# Fitting a minibinder to a bacterial antitoxin

The target is an Idiomarinaceae antitoxin of the TIGR02293 family: MQPKDIWAELGLPNEDSRLREQIANGLPIKVLNHVASSMEMTQKSIIEALHIPPTTFLRRKKGGRLTTEESDKLYSLIEVLARSTDLFDGDRKAAVEWMTKKVPGLGHMRPIDMLDSHTNTEAVLDIITRLEYGVYS

The starting design is a 68-residue minibinder: MDFQKVIEKVVKRNKKYSKEVEKEARKIMLRVLKRAEKRKGPLTEKEAERIVKKIMIDLYNLKESEDQ

Predicted complex (target, then binder):
Amino acid sequence: MQPKDIWAELGLPNEDSRLREQIANGLPIKVLNHVASSMEMTQKSIIEALHIPPTTFLRRKKGGRLTTEESDKLYSLIEVLARSTDLFDGDRKAAVEWMTKKVPGLGHMRPIDMLDSHTNTEAVLDIITRLEYGVYS
Amino acid sequence: MDFQKVIEKVVKRNKKYSKEVEKEARKIMLRVLKRAEKRKGPLTEKEAERIVKKIMIDLYNLKESEDQ
């Protein structure tokens, strides 16, 4: 058995209803730390991608949890990371390298910088789907 | 079929963008071709080329041709 699910690696449930409940309650700070470790990026880089000011994050660390809104952005990062990793056949390093480079097809934006809005996040997920889906249709 | 040869053929045919097609993009092309073969069975060379070109269009806004 090889449970290579990034959600399990991060200590998150695979079931949608349980995950949505955790997001609504606020994801623990440790999830953010695990994402940073998994991407081999600094905590500072992750909070920048999520648009969380450092002083705000300091308060979150004391409380132990992100807000619902911050947790939703972290979820979007994890989803993009999961989809990118699958696109690269499990090569996490290659996926992160792609996510951190400007993509002309995304208006020359880095995928990691497109987590600030639902529209931008959908554009990233859509390009990944088109890269995969065109083969299956 | 040697997917690496097909990838480089299509990439080199679009010489304007060959320097821009990064290592990561080539990995995507290879993975997509392999998945297509696994799901659909053997690909023709034309089918493989079409897949690679579509990926280049999606990632790099590639134009079909350049008369330069």
């Amino acid at each position: 058995m090889q449970p290579k699910d990034i959600w399990a690696e991060l200590g998150l449930p695979n079931e949608d209803s349980r995950l949505r409940e955790q997001i609504a309650n606020g994801l623990p700070i440790k999830v953010l730390n695990h994402v940073a470790s998994s991407m081999e990026m600094t905590q500072k880089s992750i909070i920048e991608a999520l648009h969380i000011p450092p002083t705000t994050f300091l308060r979150r660390k004391k409380g132990g949890r992100l807000t619902t809104e911050e947790s939703d952005k972290l979820y979007s990062l994890i989803e993009v990371l999961a989809r990118s990793t699958d696109l690269f056949d499990g090569d996490r390093k290659a996926a992160v390298e792609w996510m951190t480079k400007k993509v002309p097809g995304l208006g020359h934006m880095r995928p990691i910088d497109m987590l600030d809005s639902h529209t931008n996040t959908e554009a990233v997920l859509d390009i990944i789907t088109r890269l995969e889906y065109g083969v299956y249709s | 079929m040697d997917f690496q040869k097909v990838i480089e053929k299509v990439v080199k045919r679009n010489k304007k963008y060959s320097k821009e097609v990064e290592k990561e993009a080539r990995k995507i092309m290879l993975r997509v071709l392999k998945r297509a073969e696994k799901r659909k069975g053997p690909l023709t060379e034309k089918e493989a080329e079409r897949i690679v070109k579509k990926i280049m269009i999606d990632l790099y806004n590639l134009k079909e041709s350049e008369d330069q």

The site on the target includes a hydrophobic patch made of Leu87, Phe88, Trp98 and Leu131. Around it lie the acidic Asp86, Asp89 and Glu132, a loop carrying Lys101, Pro104 and Gly105, and the end of the chain, from Arg130 to Ser137. The binder meets this surface mainly with its second and third helices. Every residue numbered above 68 belongs to the target.

All the structures and outcomes here are computed predictions about the interface, and none has been measured. Each variant is compared with the working design, the best one up to that point.

## The Arg130 contact and the hydrophobic patch

What happens if the binder's third helix takes two changes, Lys54 to Ser and Asp58 to Gln? Lys54 only grazes the target's Arg130 and Gly134, while Asp58 forms a salt bridge with Arg130. The variant is expected to be a weaker binder, and the starting design stays. Its position on the target is uncertain. Losing the salt bridge is a plausible cause, since glutamine has no charge to offer arginine, but the two changes cannot be separated.

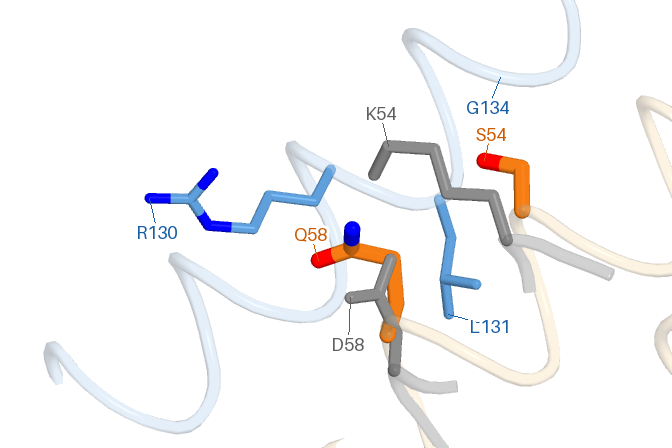
Lys54 to Ser and Asp58 to Gln, with old side chains in gray, new ones in orange, and the target's Arg130, Leu131 and Gly134 in blue. The close-ups each come from a single predicted structure, whose polar contacts are dashed; a bond that most other predictions lack is treated as absent in the text.

How does Ile28 to Tyr fare? This isoleucine, on the binder's second helix, rests against the target's Leu87, Phe88 and Leu131. The prediction is a much weaker binder, with no reliable placement on the target. Tyrosine is longer than isoleucine and ends in a polar hydroxyl, so it probably crowds a spot that suits a compact, oily side chain.

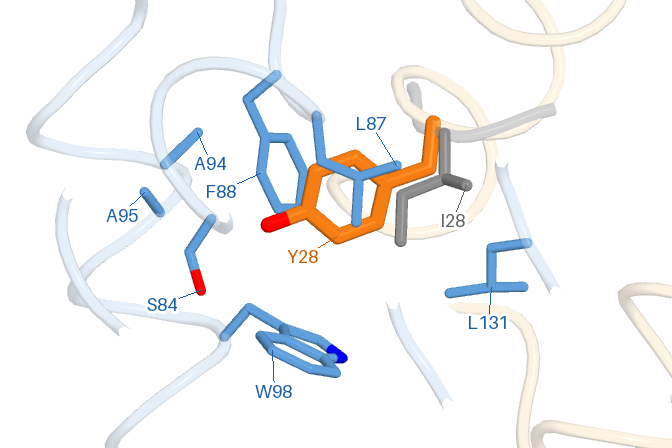
Ile28 to Tyr, laid onto the earlier design's pose, among the target's Leu87, Phe88, Trp98 and Leu131.

What about Arg31 to Ala, one turn along the same helix? The arginine lies against the target's Asp89 and forms a salt bridge with it. This variant is expected to be a stronger binder and becomes the working design. Ala31 only brushes Leu87 and Asp89, and the binder's Val32 loses contact with the target's Val135, so the contacts do not explain the gain. Perhaps a small, helix-friendly residue fits more comfortably here than a long one.

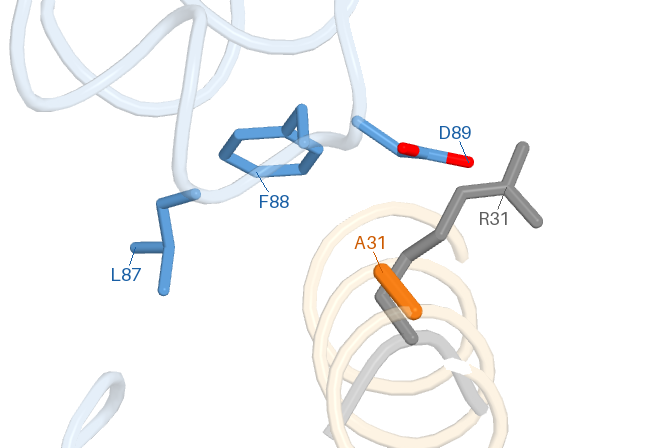
Arg31 to Ala beside the target's Leu87, Phe88 and Asp89.

## The third helix and the binder's tail

Does Leu59 to Tyr make a difference? The binder's leucine touches the target's Trp98 and Leu131, and its backbone hydrogen-bonds to that of Gly105. Predicted binding is about the same, so leucine stays. Tyrosine keeps the backbone bond and the Leu131 contact while trading Trp98 for Val103 and Pro104. There seems to be room for a ring near the target's loop, though no net reward for it.

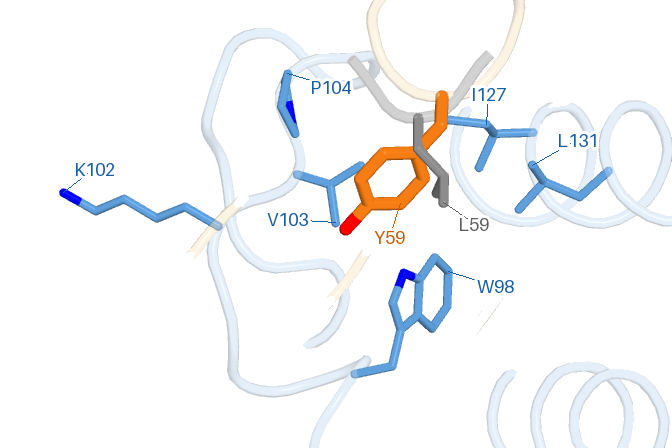
Leu59 to Tyr with the target's Trp98, Val103, Pro104 and Leu131.

What does Asp58 to Trp do? The binder's aspartate sits against the target's Arg130, pairing with its charge. A weaker binder is expected, and the variant cannot be placed with confidence. Tryptophan can stack against arginine in principle, but both variants that remove Asp58 fall behind, which suggests that the negative charge is useful here.

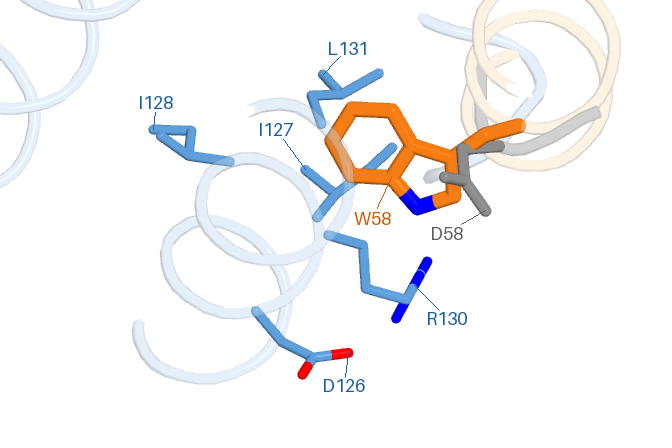
Asp58 to Trp, laid onto the earlier design's pose, near the target's Ile127, Arg130 and Leu131.

How do Ile55 to Val and Asn61 to Gly work together? The binder's Ile55 leans on the target's Leu131, and Asn61, just past the helix, skims Pro104 and Gly105. The pair is expected to give a weaker binder and is set aside. Val55 still reaches Leu131 and Gly61 stays near Gly105, but elsewhere the binder's Glu24 loses its salt bridge with the target's Lys101. Thinner packing from valine or a looser backbone from glycine could each contribute.

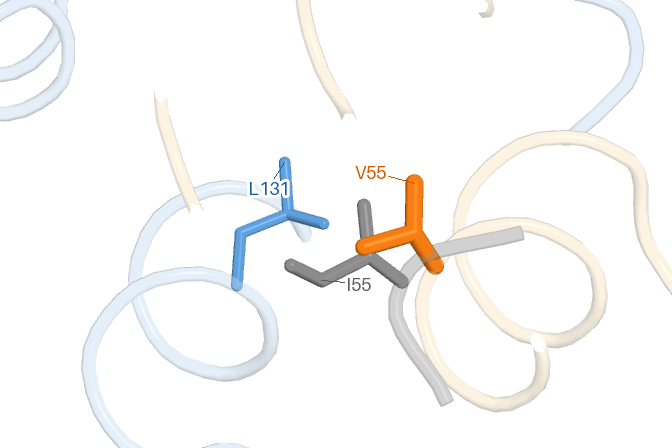
Ile55 to Val next to the target's Leu131.

What comes of Glu66 to Asp, in the binder's tail? The glutamate has no lasting contact with the target. The result is expected to be a stronger binder, and Asp66 joins Ala31 in the working design. The aspartate has no steady partner either, although the binder's Asn61 gains a hydrogen bond to the backbone of the target's Pro104. Any effect is presumably indirect.

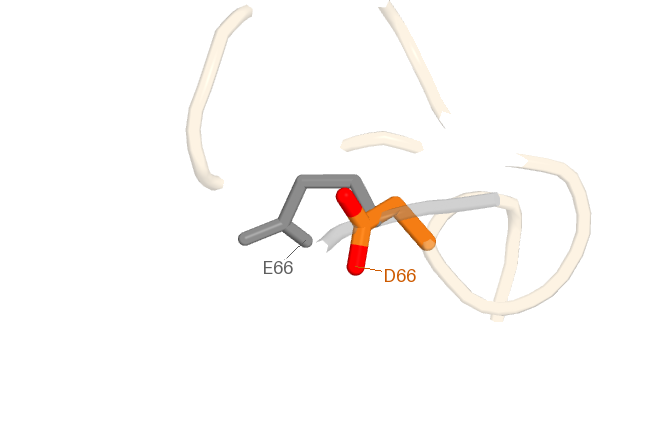
Glu66 to Asp, with no target residue close enough to be drawn.

What if Lys54 to Arg is combined with Leu59 to Arg? The binder's Lys54 lies near the like charge of the target's Arg130, while Leu59 touches Leu131 and makes its backbone bond to Gly105. This variant is expected to be a far weaker binder, and no dependable pose emerges. A likely cause is that Arg59 brings a charge into hydrophobic surroundings, though Arg54 may share the blame.

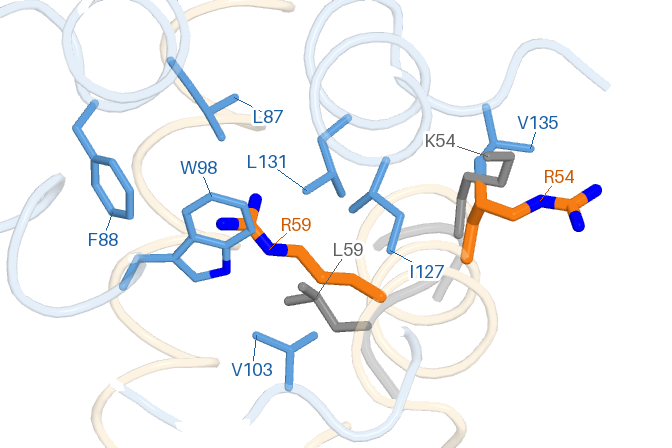
Leu59 to Arg and Lys54 to Arg, with target residues including Trp98, Val103, Ile127 and Leu131.

## Along the second helix

How much does Arg35 to Lys matter? In the working design, this arginine hydrogen-bonds to the backbone of the target's Asp86 and Leu87. A much stronger binder is expected, and the change is carried forward. Lys35 keeps the bond to the Asp86 backbone, forms salt bridges with Asp86 and Glu132, and lies against Val135. The binder's Ala31 now meets Phe88, and its Val32 and Arg39 meet Val135, though Ile51 lets go of that valine. The charge is unchanged, so shape is the likely explanation: lysine's compact tip seems to fit between the acids better than arginine's broad, flat one.

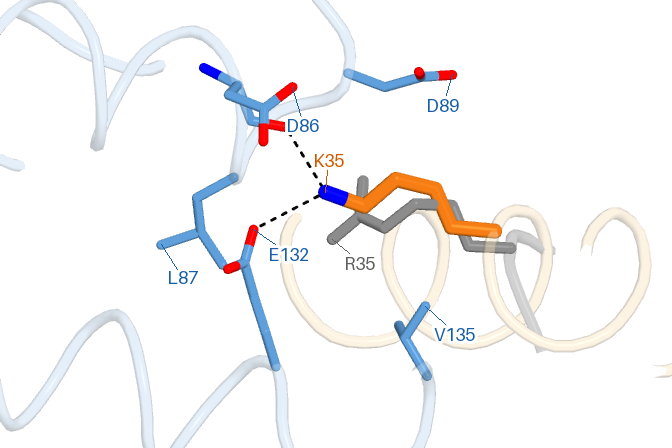
Arg35 to Lys among the target's Asp86, Leu87, Asp89, Glu132 and Val135.

What happens when Ile28 to Tyr comes with Ala36 to Tyr? The binder's Ile28 now contacts the target's Leu87, Phe88 and Trp98, and Ala36 touches Val135. Predicted binding falls sharply, and the variant's placement is unclear. Tyr28 alone has already fared badly, so crowding there could account for the result, which says little about Tyr36.

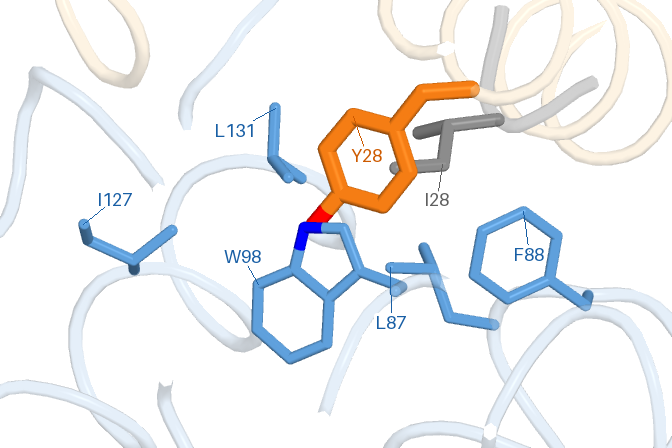
Ile28 to Tyr with the target's Leu87, Phe88, Trp98, Ile127 and Leu131.

How does a charge reversal, Glu24 to Arg, play out? The binder's glutamate lies against the target's Glu97, Trp98 and Lys101, close to the like charge of Glu97 but salt-bridged to Lys101. The variant is expected to be a much weaker binder. Arg24 retains only a packing contact with Lys101. Placing a positive charge beside that lysine and leaving Trp98 probably costs more than is gained by removing the repulsion with Glu97.

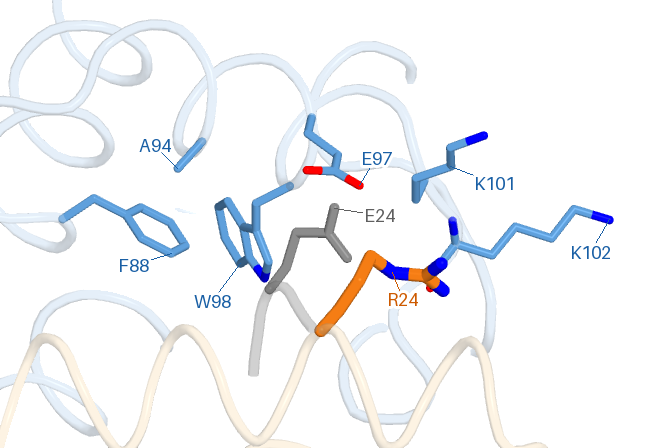
Glu24 to Arg near the target's Phe88, Glu97, Trp98 and Lys101.

What is the effect of Arg39 to Gly? This arginine, near the end of the binder's second helix, lies across the target's Val135 and Tyr136. A far weaker binder is predicted. Glycine makes no stable contact, and its neighbors lose theirs too: Lys35 parts from the target's Glu132 and Val135, and Lys40 from the backbone of Gly134. Arginine seems to serve here as a long packing surface, and glycine may also fray the helix.

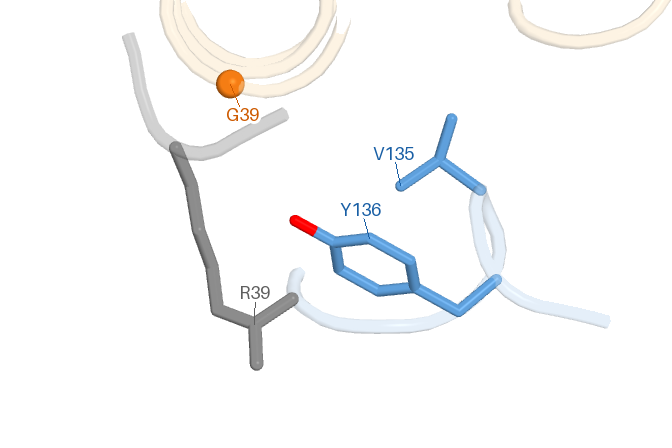
Arg39 to Gly beside the target's Val135 and Tyr136.

What do Lys38 to Arg and Asp67 to Ile do as a pair? Neither the binder's Lys38, on the second helix, nor Asp67, in the tail, touches the target consistently. This variant is expected to be a stronger binder, and both changes enter the working design. Arg38 forms a salt bridge with the target's Asp89, while Ile67 finds no regular partner. Among other shifts, the binder's Glu20 reaches Pro104 and His108, and its Lys27 pairs with Glu97. The bridge to Asp89 is an appealing explanation, but neither change is tested alone.

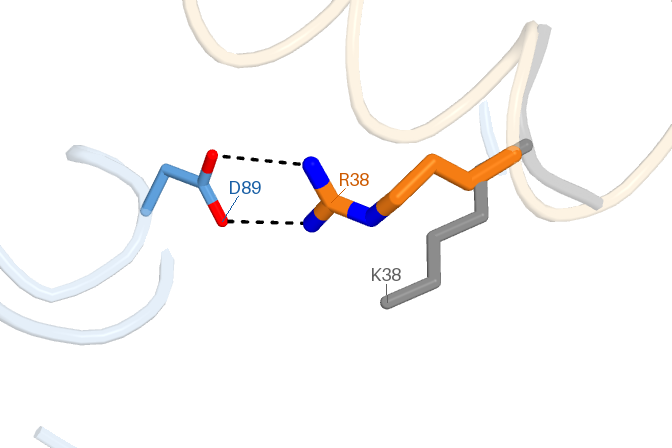
Lys38 to Arg next to the target's Asp89.

## The target's loop and chain end

Does Tyr60 to Trp alter things? The binder's tyrosine rests on Pro104 in the target's loop. The variant is expected to be neither stronger nor weaker as a binder, and Tyr60 remains. Tryptophan rests on the same proline. Aromatic rings often pair well with proline, and the smaller ring apparently covers it well enough.

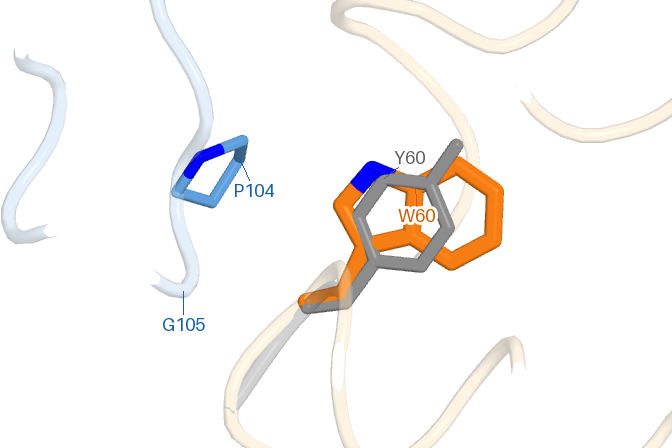
Tyr60 to Trp with the target's Pro104 and Gly105.

And Ala36 to Lys? By now the binder's alanine makes only glancing contact with the target's Gly134 and Val135. Expected binding is essentially unchanged, so the working design keeps alanine. Lys36 touches Val135 and hydrogen-bonds to the backbone of Gly134 and Ser137, but the binder's Lys40 gives up its bonds to those same residues. One lysine appears simply to take over from another.

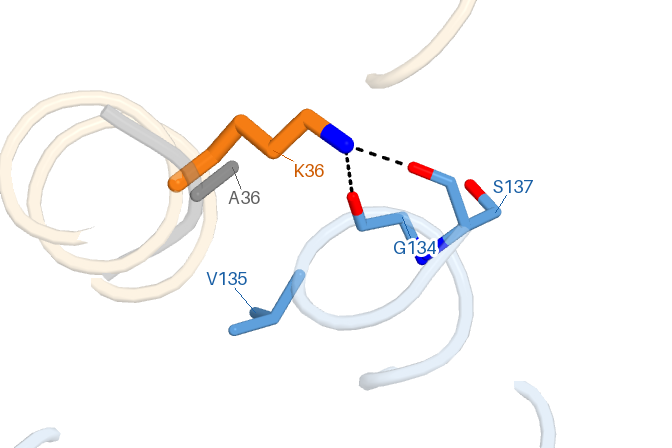
Ala36 to Lys near the target's Gly134, Val135 and Ser137.

What follows from Lys35 to Val? The binder's lysine bridges the target's Asp86 and Glu132, bonds to the Asp86 backbone, and touches Asp89 and Val135. The prediction is a much weaker binder. Valine still touches Asp89 and Val135 but can make none of the polar bonds. Together with the comparison to arginine, this suggests that position 35 depends on a precisely placed positive charge.

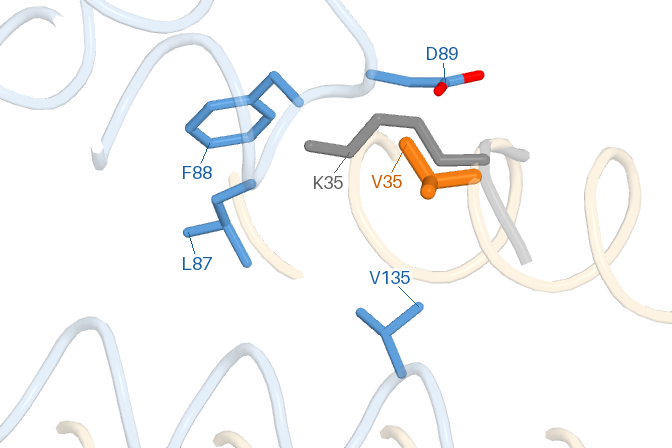
Lys35 to Val, with the old binder laid onto the new pose, beside the target's Leu87, Phe88, Asp89 and Val135.

How do Arg39 to His and Leu59 to Ser fare together? The binder's Arg39 covers the target's Val135 and Tyr136, and Leu59 contacts Leu131 while bonding to Gly105 through its backbone. This variant is expected to be a far weaker binder. His39 keeps the arginine's partners, whereas Ser59 keeps the backbone bond but loses Leu131. That points toward lost hydrophobic packing at position 59, although histidine may carry a cost of its own.

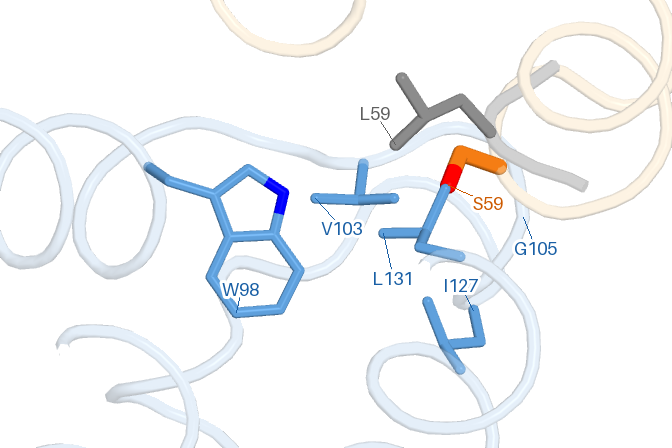
Leu59 to Ser among the target's Trp98, Val103, Gly105, Ile127 and Leu131.

## The interface as a whole

The best design of the series carries Arg31 to Ala, Arg35 to Lys, Lys38 to Arg, Glu66 to Asp and Asp67 to Ile. It is expected to be a much stronger binder than the starting design, and its interface is predicted with confidence.

Its sequence is: MDFQKVIEKVVKRNKKYSKEVEKEARKIMLAVLKKAERRKGPLTEKEAERIVKKIMIDLYNLKESDIQ

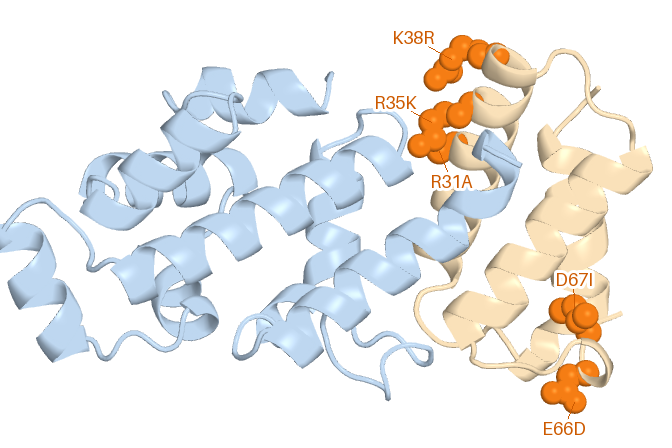
The final complex, with the target in pale blue, the binder in pale orange, and the side chains that differ from the start as orange spheres.

The predictions favor a binder that meets the target's hydrophobic patch with nonpolar side chains of suitable size. That means isoleucine at 28 and a small alanine at 31 against Phe88, with Ile55 and either leucine or tyrosine at 59 against Leu131. At the edges, tyrosine or tryptophan at 60 covers the target's Pro104, and a long arginine at 39 covers Val135 and Tyr136.

Around that core, they favor charges matched to the target. The clearest case is lysine at 35, between Asp86 and Glu132. Glutamate at 24 suits the spot beside Lys101 and Trp98, aspartate at 58 pairs with Arg130, and arginine at 38 may help by reaching Asp89.

They count against tyrosine at 28, arginine at 24, valine at 35, glycine at 39 and loss of the acid at 58. On the less direct evidence of paired changes, a charged or small polar residue at 59 is also best avoided.